# Designing a minibinder against ribosomal protein bL25

The target is large ribosomal subunit protein bL25 from Crocinitomicaceae.

Target sequence: MKKAQLSGSLRKNVGKKDSSSLRREGRVPCVLYGSGEQVHFSVRAVDIHKIIFSPDVYRIELDIEGKKVMSIIQDKQMHPVRDTAVHIDFLELNDQKDVKVNLPIRTKGSSIGVMNGGKLRQPYRMLKVVGLPNDIPEEIMVDISLLKIGDSIRVSELDLQAIKIDAPENAVVIAVKTARNIIEEVELEEESGEEGGEETKDESSSEESAEKSEEKGAEGN

Starting binder: GDDDRELTDEELAMAVDFFLFLEDRGIDPGDEFYELEGRERRRQFRRNIRRYRRLYRRFLREYRRRQ

Co-folded model of the target and the binder:
Amino acid sequence: MKKAQLSGSLRKNVGKKDSSSLRREGRVPCVLYGSGEQVHFSVRAVDIHKIIFSPDVYRIELDIEGKKVMSIIQDKQMHPVRDTAVHIDFLELNDQKDVKVNLPIRTKGSSIGVMNGGKLRQPYRMLKVVGLPNDIPEEIMVDISLLKIGDSIRVSELDLQAIKIDAPENAVVIAVKTARNIIEEVELEEESGEEGGEETKDESSSEESAEKSEEKGAEGN
Amino acid sequence: GDDDRELTDEELAMAVDFFLFLEDRGIDPGDEFYELEGRERRRQFRRNIRRYRRLYRRFLREYRRRQ
């Protein structure tokens, strides 16, 4: 995990009125937990926005009026309309306890399939991982060098040391697919020409008469 | 209601496989699926099921065999 520093001020009063006042002053109300006591504090919005809008995951050294604590963002409440933080929960890090974080997925190498005109698909931008703070990397690096058109990499195929991925083992992380433009047209023409009889007859008459007045749940006609 | 919930991790994994299955057959499932999150992913998944119902049934047979 990358490291960042963030300064905070203790909150004297905790409540809805105080929270609103802090936000009008350009500050974000926060709480720190994980060592038994909750610490209520605030940070400057401009400082925390640099962290929460970054694609990277950070371990954060909080300096709350002279007390330094290593932490991560555990939860954040965002304004429903604006891109501003309303409240942020920090978890104190313990080198002996697992933490769960989202890591970005990055690739290394040049796929053979992509060099041959294939298209790289990455269905997940991030994956949840579980591990000790010092064992968690900055990113999940996936080597795509040997992937040909039609190949994929699933979660079960990732070799990550000392950390576990909190996702289904059969989930596809990376795939290389044929470019659609040329192959799509050829396959559709061949299929139509051979199947031109019975299957096309059923498609138009009953579906068109059901002008969206039907609601059989999953029918979607 | 039911349409407001997000896909579970397992449902999302299957939905991704179905989109890749459609692409293997030259069908554009909507590239925005890979950019969407939450309820919008579920909506697009269900739209593709309705549009390609025969292919979805075929996909399910193959998917279940891989389990």

All structures and binding effects described here, however plausible, are computed predictions rather than measurements.

## 1. R41K

Problem: In helix 2 of the binder, Arg41 hydrogen-bonds to the backbone of target Pro123. What does R41K do?

Solution: The substitution is predicted to be neutral, so the starting design remains the baseline. The binder shifts and Lys41 only grazes Pro123, suggesting that the hydrogen bond is dispensable.

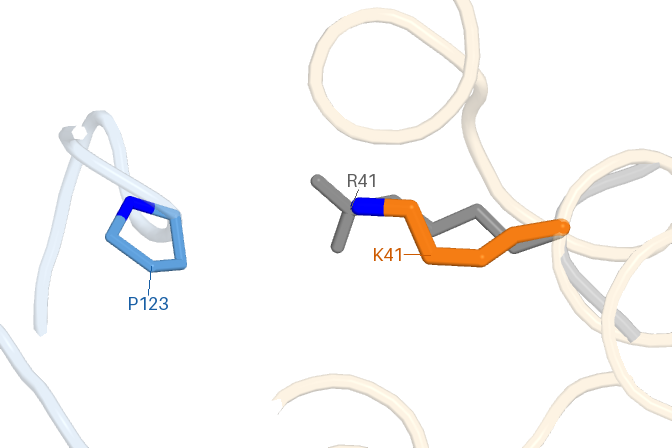
R41K beside target Pro123, with the old binder overlaid on the new pose (old side chain gray, new orange, target blue). These views use one predicted model apiece and draw its polar contacts as dashes; a bond that most other predictions lack is treated as absent in the text.

## 2. A13V and R54Y

Problem: Binder Ala13, in helix 1, rests against target Pro168 and Ala171, while Arg54 in helix 3 has no steady partner. How does a variant with A13V and R54Y fare?

Solution: It greatly underperforms in silico and is dropped. No reliable binding position emerges. Branched valine may crowd a snug site, although R54Y could also be responsible.

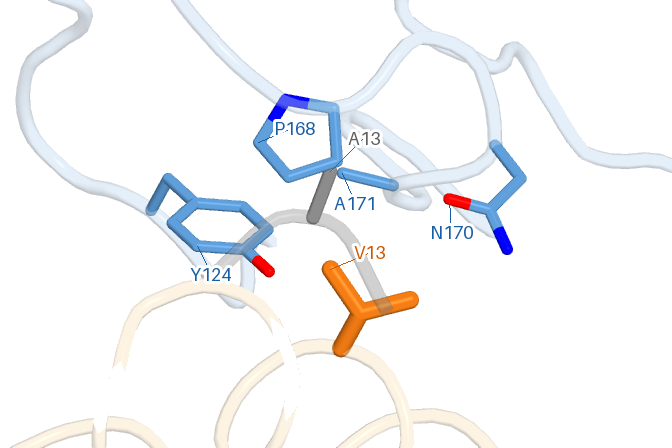
A13V among target Tyr124, Pro168, Asn170 and Ala171.

## 3. L20K and R53L

Problem: Leu20 in binder helix 1 lies against target Arg121, Val172, Ala175 and Lys177; Arg53 in helix 3 makes no lasting contact. What follows from L20K with R53L?

Solution: The pair is expected to hurt badly and is discarded. The complex cannot be modelled confidently. Lysine would plausibly bury a positive charge beside two basic target residues, though its effect is not isolated.

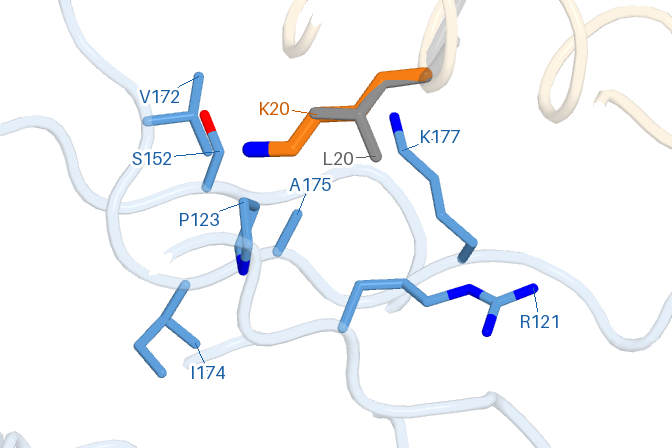
L20K overlaid on the baseline pose, with target Arg121, Pro123, Ser152, Val172, Ile174, Ala175 and Lys177.

## 4. L20E and D28W

Problem: Binder Leu20 covers that same patch, and loop residue Asp28 forms a salt bridge with target Arg180. What about L20E with D28W?

Solution: This variant is computed to be highly unfavorable, and the baseline stands. Its placement on the target is uncertain. Position 20 may need a hydrocarbon rather than either charge, but removing the Asp28 carboxylate could contribute.

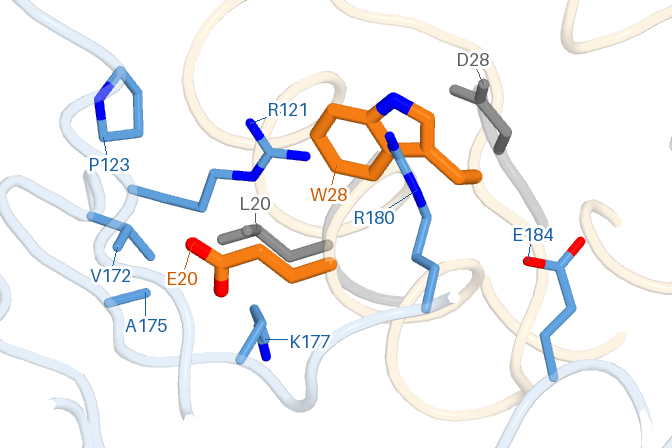
L20E and D28W overlaid on the baseline pose, near target Arg121, Val172, Ala175, Lys177 and Arg180.

## 5. Y34F and R53Q

Problem: The binder's loop residue Tyr34 leans on target Arg121 and Pro123, while binder Arg53 has no regular partner. Do Y34F and R53Q matter?

Solution: Together they are predicted to be neutral and are not kept. Phe34 retains both contacts, so the ring probably matters more than the hydroxyl. As the binder shifts, its Gln53 meets target Glu195 and its Arg41 loses the hydrogen bond to Pro123.

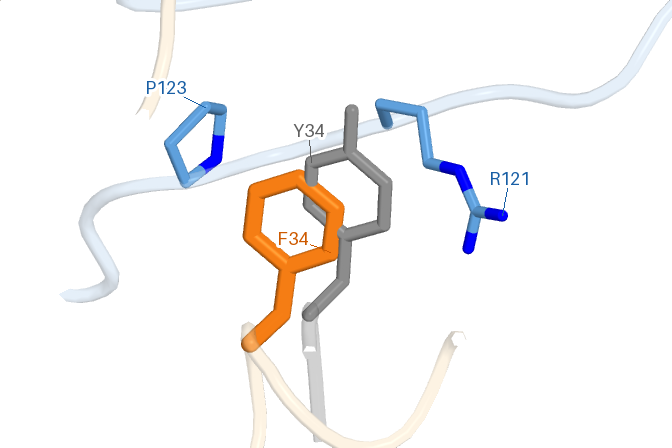
Y34F with target Arg121 and Pro123.

## 6. E10F

Problem: Glu10 in binder helix 1 touches target Pro168. What happens when E10F puts an aromatic ring there?

Solution: It is expected neither to help nor to hurt, so Glu10 stays. Phe10 still touches Pro168 in a shifted pose, suggesting that this contact needs no charge.

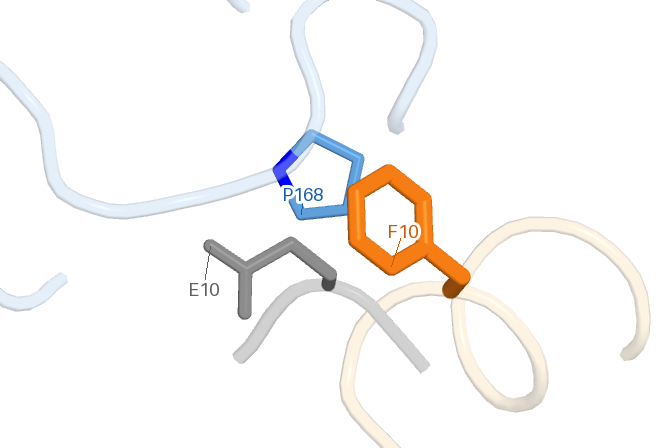
E10F beside target Pro168.

## 7. E10D

Problem: What if E10D instead shortens the binder's side chain that reaches target Pro168?

Solution: The variant matches the baseline in silico and is not adopted. Asp10 only brushes Pro168, and the repositioned binder's Leu20 leaves target Arg121. Position 10 appears tolerant.

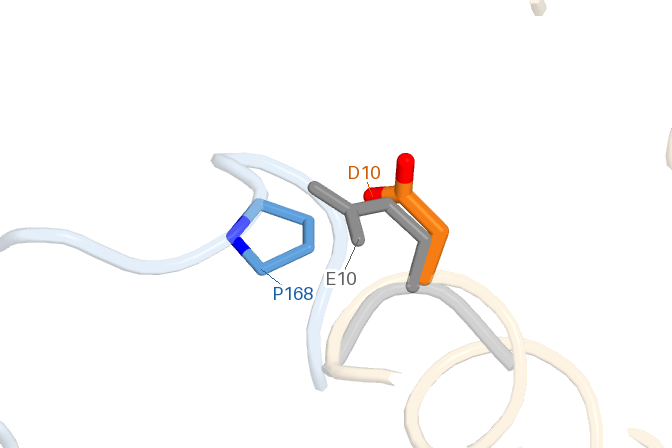
E10D beside target Pro168, with the old binder overlaid on the new pose.

## 8. L12P and R53H

Problem: Leu12 in binder helix 1 sits against target Tyr124, whereas binder Arg53 lacks a stable contact. What do L12P and R53H do?

Solution: They are predicted to be strongly deleterious and are set aside. No dependable complex is found. Proline, lacking a backbone amide hydrogen, probably disrupts the helix, although R53H is not tested alone.

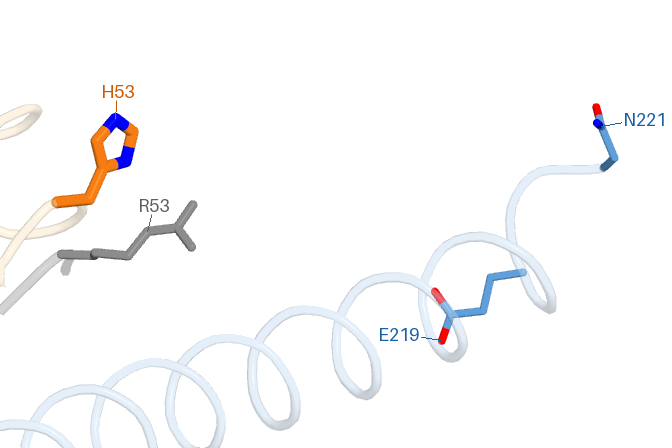
R53H with target Glu219 and Asn221.

## 9. D17E and R25Q

Problem: In binder helix 1, Asp17 forms a salt bridge with target Arg154, and Arg25 has no steady partner. How do D17E and R25Q compare?

Solution: The variant is expected to be a stronger binder and becomes the baseline. Glu17 keeps the bridge and also reaches target Val172, while Gln25 stays unengaged. In the adjusted pose, binder Glu23 gains contact with target Lys177. Glutamate's extra methylene may improve packing, but the two substitutions cannot be credited separately.

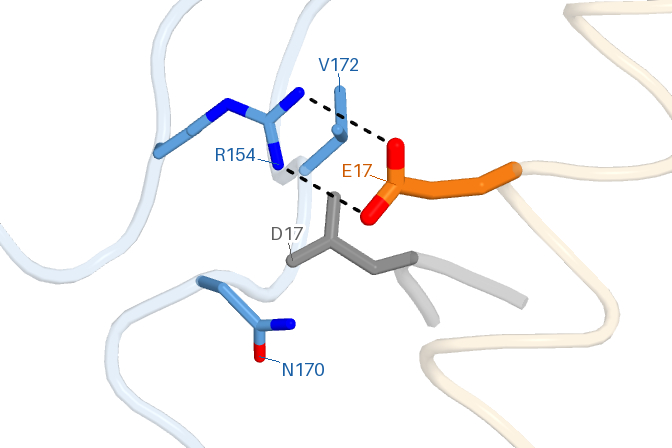
D17E with target Arg154, Asn170 and Val172.

## 10. L12Q

Problem: Binder Leu12 contacts target Tyr124. What is the effect of the polar substitution L12Q?

Solution: It is computed to be favorable and joins the baseline. Gln12 still lies against Tyr124, while a shift costs binder Arg54 a salt bridge with target Glu194. These contacts do not explain the gain; perhaps helix-friendly glutamine suits a partly exposed site.

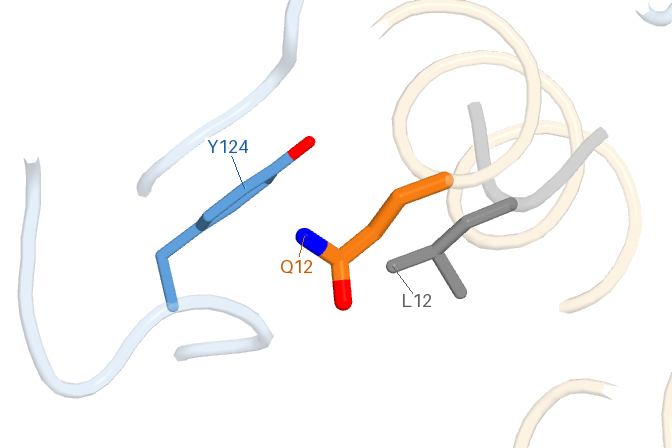
L12Q beside target Tyr124.

## 11. G26I and F45Y

Problem: Gly26, ending binder helix 1, grazes target Ile182; Phe45 in helix 2 has no consistent target contact. What comes of G26I with F45Y?

Solution: A much weaker binder is expected, and the baseline is unchanged. With no trustworthy pose, contacts offer no explanation. The added tyrosine hydroxyl might disturb the binder's own packing, but the pair leaves this unresolved.

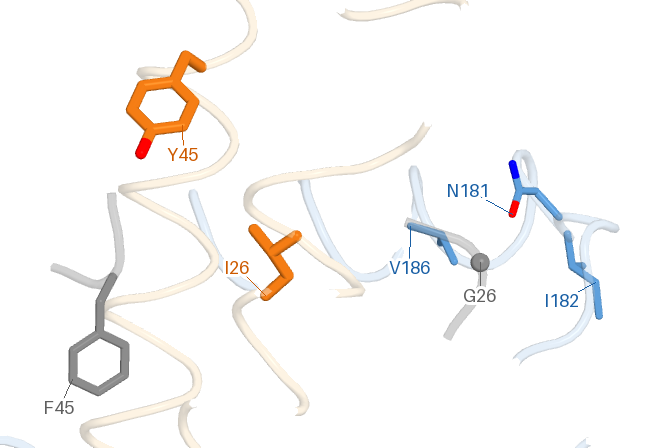
F45Y and G26I overlaid on the baseline pose, with target Asn181, Ile182 and Val186.

## 12. E23D and I27G

Problem: Glu23 in binder helix 1 pairs with target Arg121 and touches Lys177, while the binder's loop residue Ile27 has no steady partner. How do E23D and I27G perform?

Solution: The variant underperforms in silico and is dropped. Asp23 keeps the salt bridge but loses Lys177, and Gly27 makes no stable contact. The shift also separates binder Asp31 from target Lys119, and binder Tyr63 from target Asn170. Shorter reach or a looser loop could be responsible.

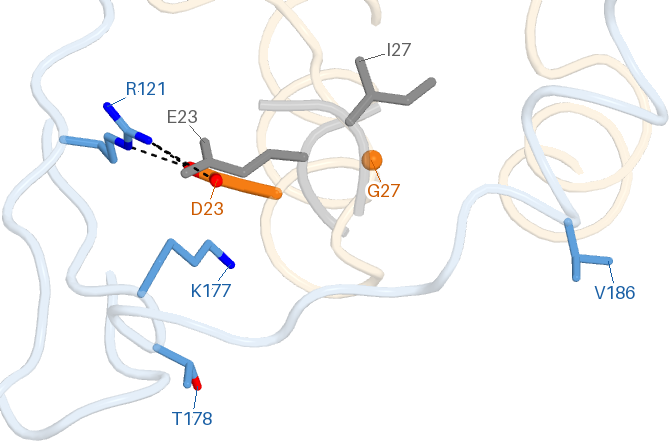
E23D and I27G with target Arg121, Lys177, Thr178 and Val186.

## 13. E23D and R42L

Problem: Binder Glu23 meets target Arg121 and Lys177, whereas Arg42 in helix 2 has no lasting target contact. What if E23D comes with R42L?

Solution: This pair is predicted to be deleterious and is not kept. In a shifted pose, Asp23 holds both partners and adds a salt bridge to target Arg180, while Leu42 stays unengaged. The contacts do not explain the decline. Both E23D variants may suffer from aspartate's lower helix propensity, though neither isolates it.

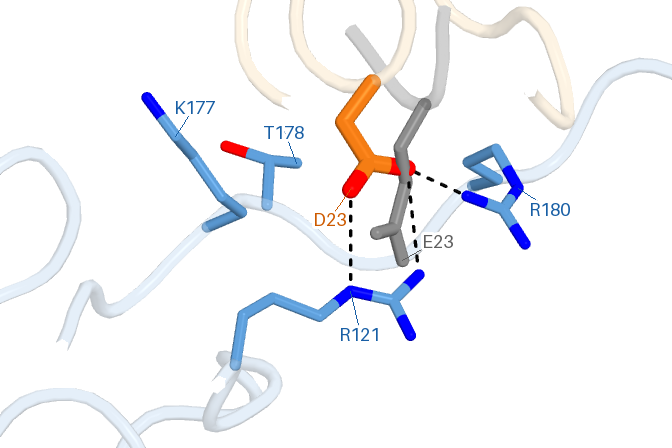
E23D with target Arg121, Lys177, Thr178 and Arg180.

## 14. G26I and I27G

Problem: Binder Gly26 lightly touches target Ile182, and neighboring binder Ile27 has no firm contact. What happens when G26I and I27G swap them?

Solution: The variant outperforms the baseline in silico and replaces it. Ile26 nestles against target Ile182 and Val186 and makes a backbone-to-backbone hydrogen bond with Ile183. Gly27 skims target Arg180, Asn181 and Ile182. The binder moves, its Leu20 leaving target Arg121 and its Asp31 losing salt bridges to target Lys119 and Arg121.

Each substitution appeared earlier in an unfavorable pair, so context seems to matter: flexible glycine may let isoleucine reach the hydrophobic patch.

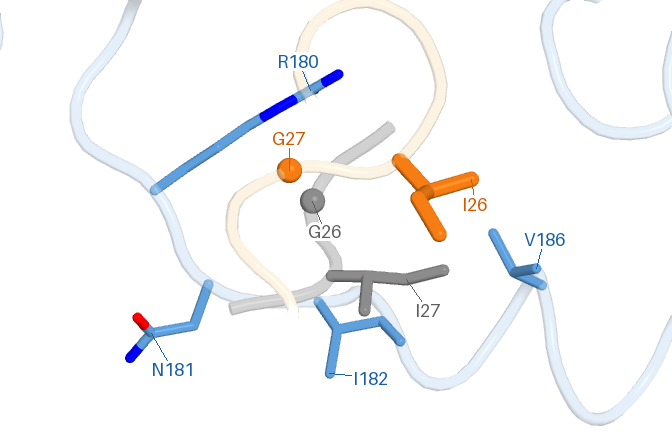
G26I and I27G with target Arg180, Asn181, Ile182 and Val186.

## 15. I26F

Problem: Binder Ile26 engages target Ile182, Val186 and the Ile183 backbone. How does the larger side chain of I26F fare?

Solution: It is expected to hurt, so Ile26 stays. Phe26 merely brushes target Ile182 and Leu188, without the backbone bond. In the altered pose, binder Val16, Leu20 and Asp31 gain target Tyr124, Arg121 and Lys119, respectively, while binder Tyr34 leaves target Pro123. The patch probably fits a compact, branched side chain better than a ring.

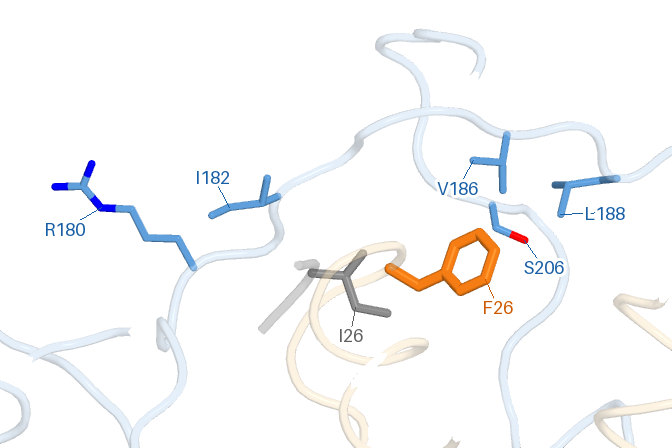
I26F with target Arg180, Ile182, Val186, Leu188 and Ser206.

## What the predictions favor

Variant 14 is the best overall. Carrying L12Q, D17E, R25Q, G26I and I27G, it far outperforms the starting design in silico.

Final binder: GDDDRELTDEEQAMAVEFFLFLEDQIGDPGDEFYELEGRERRRQFRRNIRRYRRLYRRFLREYRRRQ

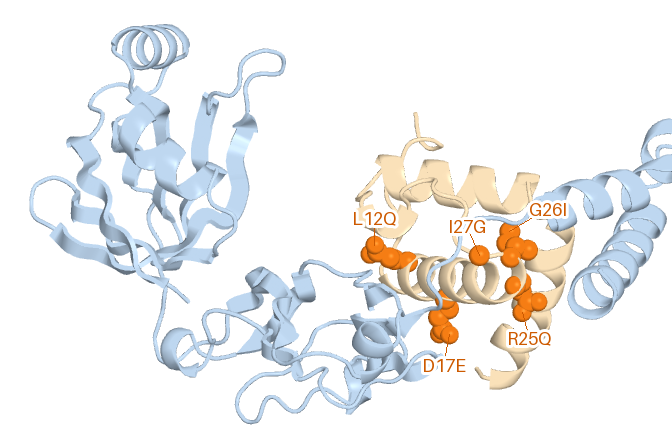
The final complex, with the target pale blue, the binder pale orange and the substituted side chains as orange spheres.

Binder helix 1 carries most of the modelled interface. The predictions favor glutamine at 12 against target Tyr124, and appear to favor small Ala13 against target Pro168 and Ala171, and nonpolar Leu20 against target Val172, Ala175 and Lys177. Acidic binder residues Glu17, Glu23 and Asp24 complement target Arg154, Arg121 and Lys177, respectively. At the helix end, Ile26 followed by glycine suits target Ile182 and Val186, with backbone hydrogen bonds from binder Ile26 and Asp28 securing that stretch.

Binder positions 10 and 41 tolerate the changes tried, and either tyrosine or phenylalanine serves at 34. The predictions argue against phenylalanine at 26 and, less certainly because these come in pairs, against proline at 12, valine at 13, a charge at 20, aspartate at 23, tryptophan at 28 and tyrosine at 45.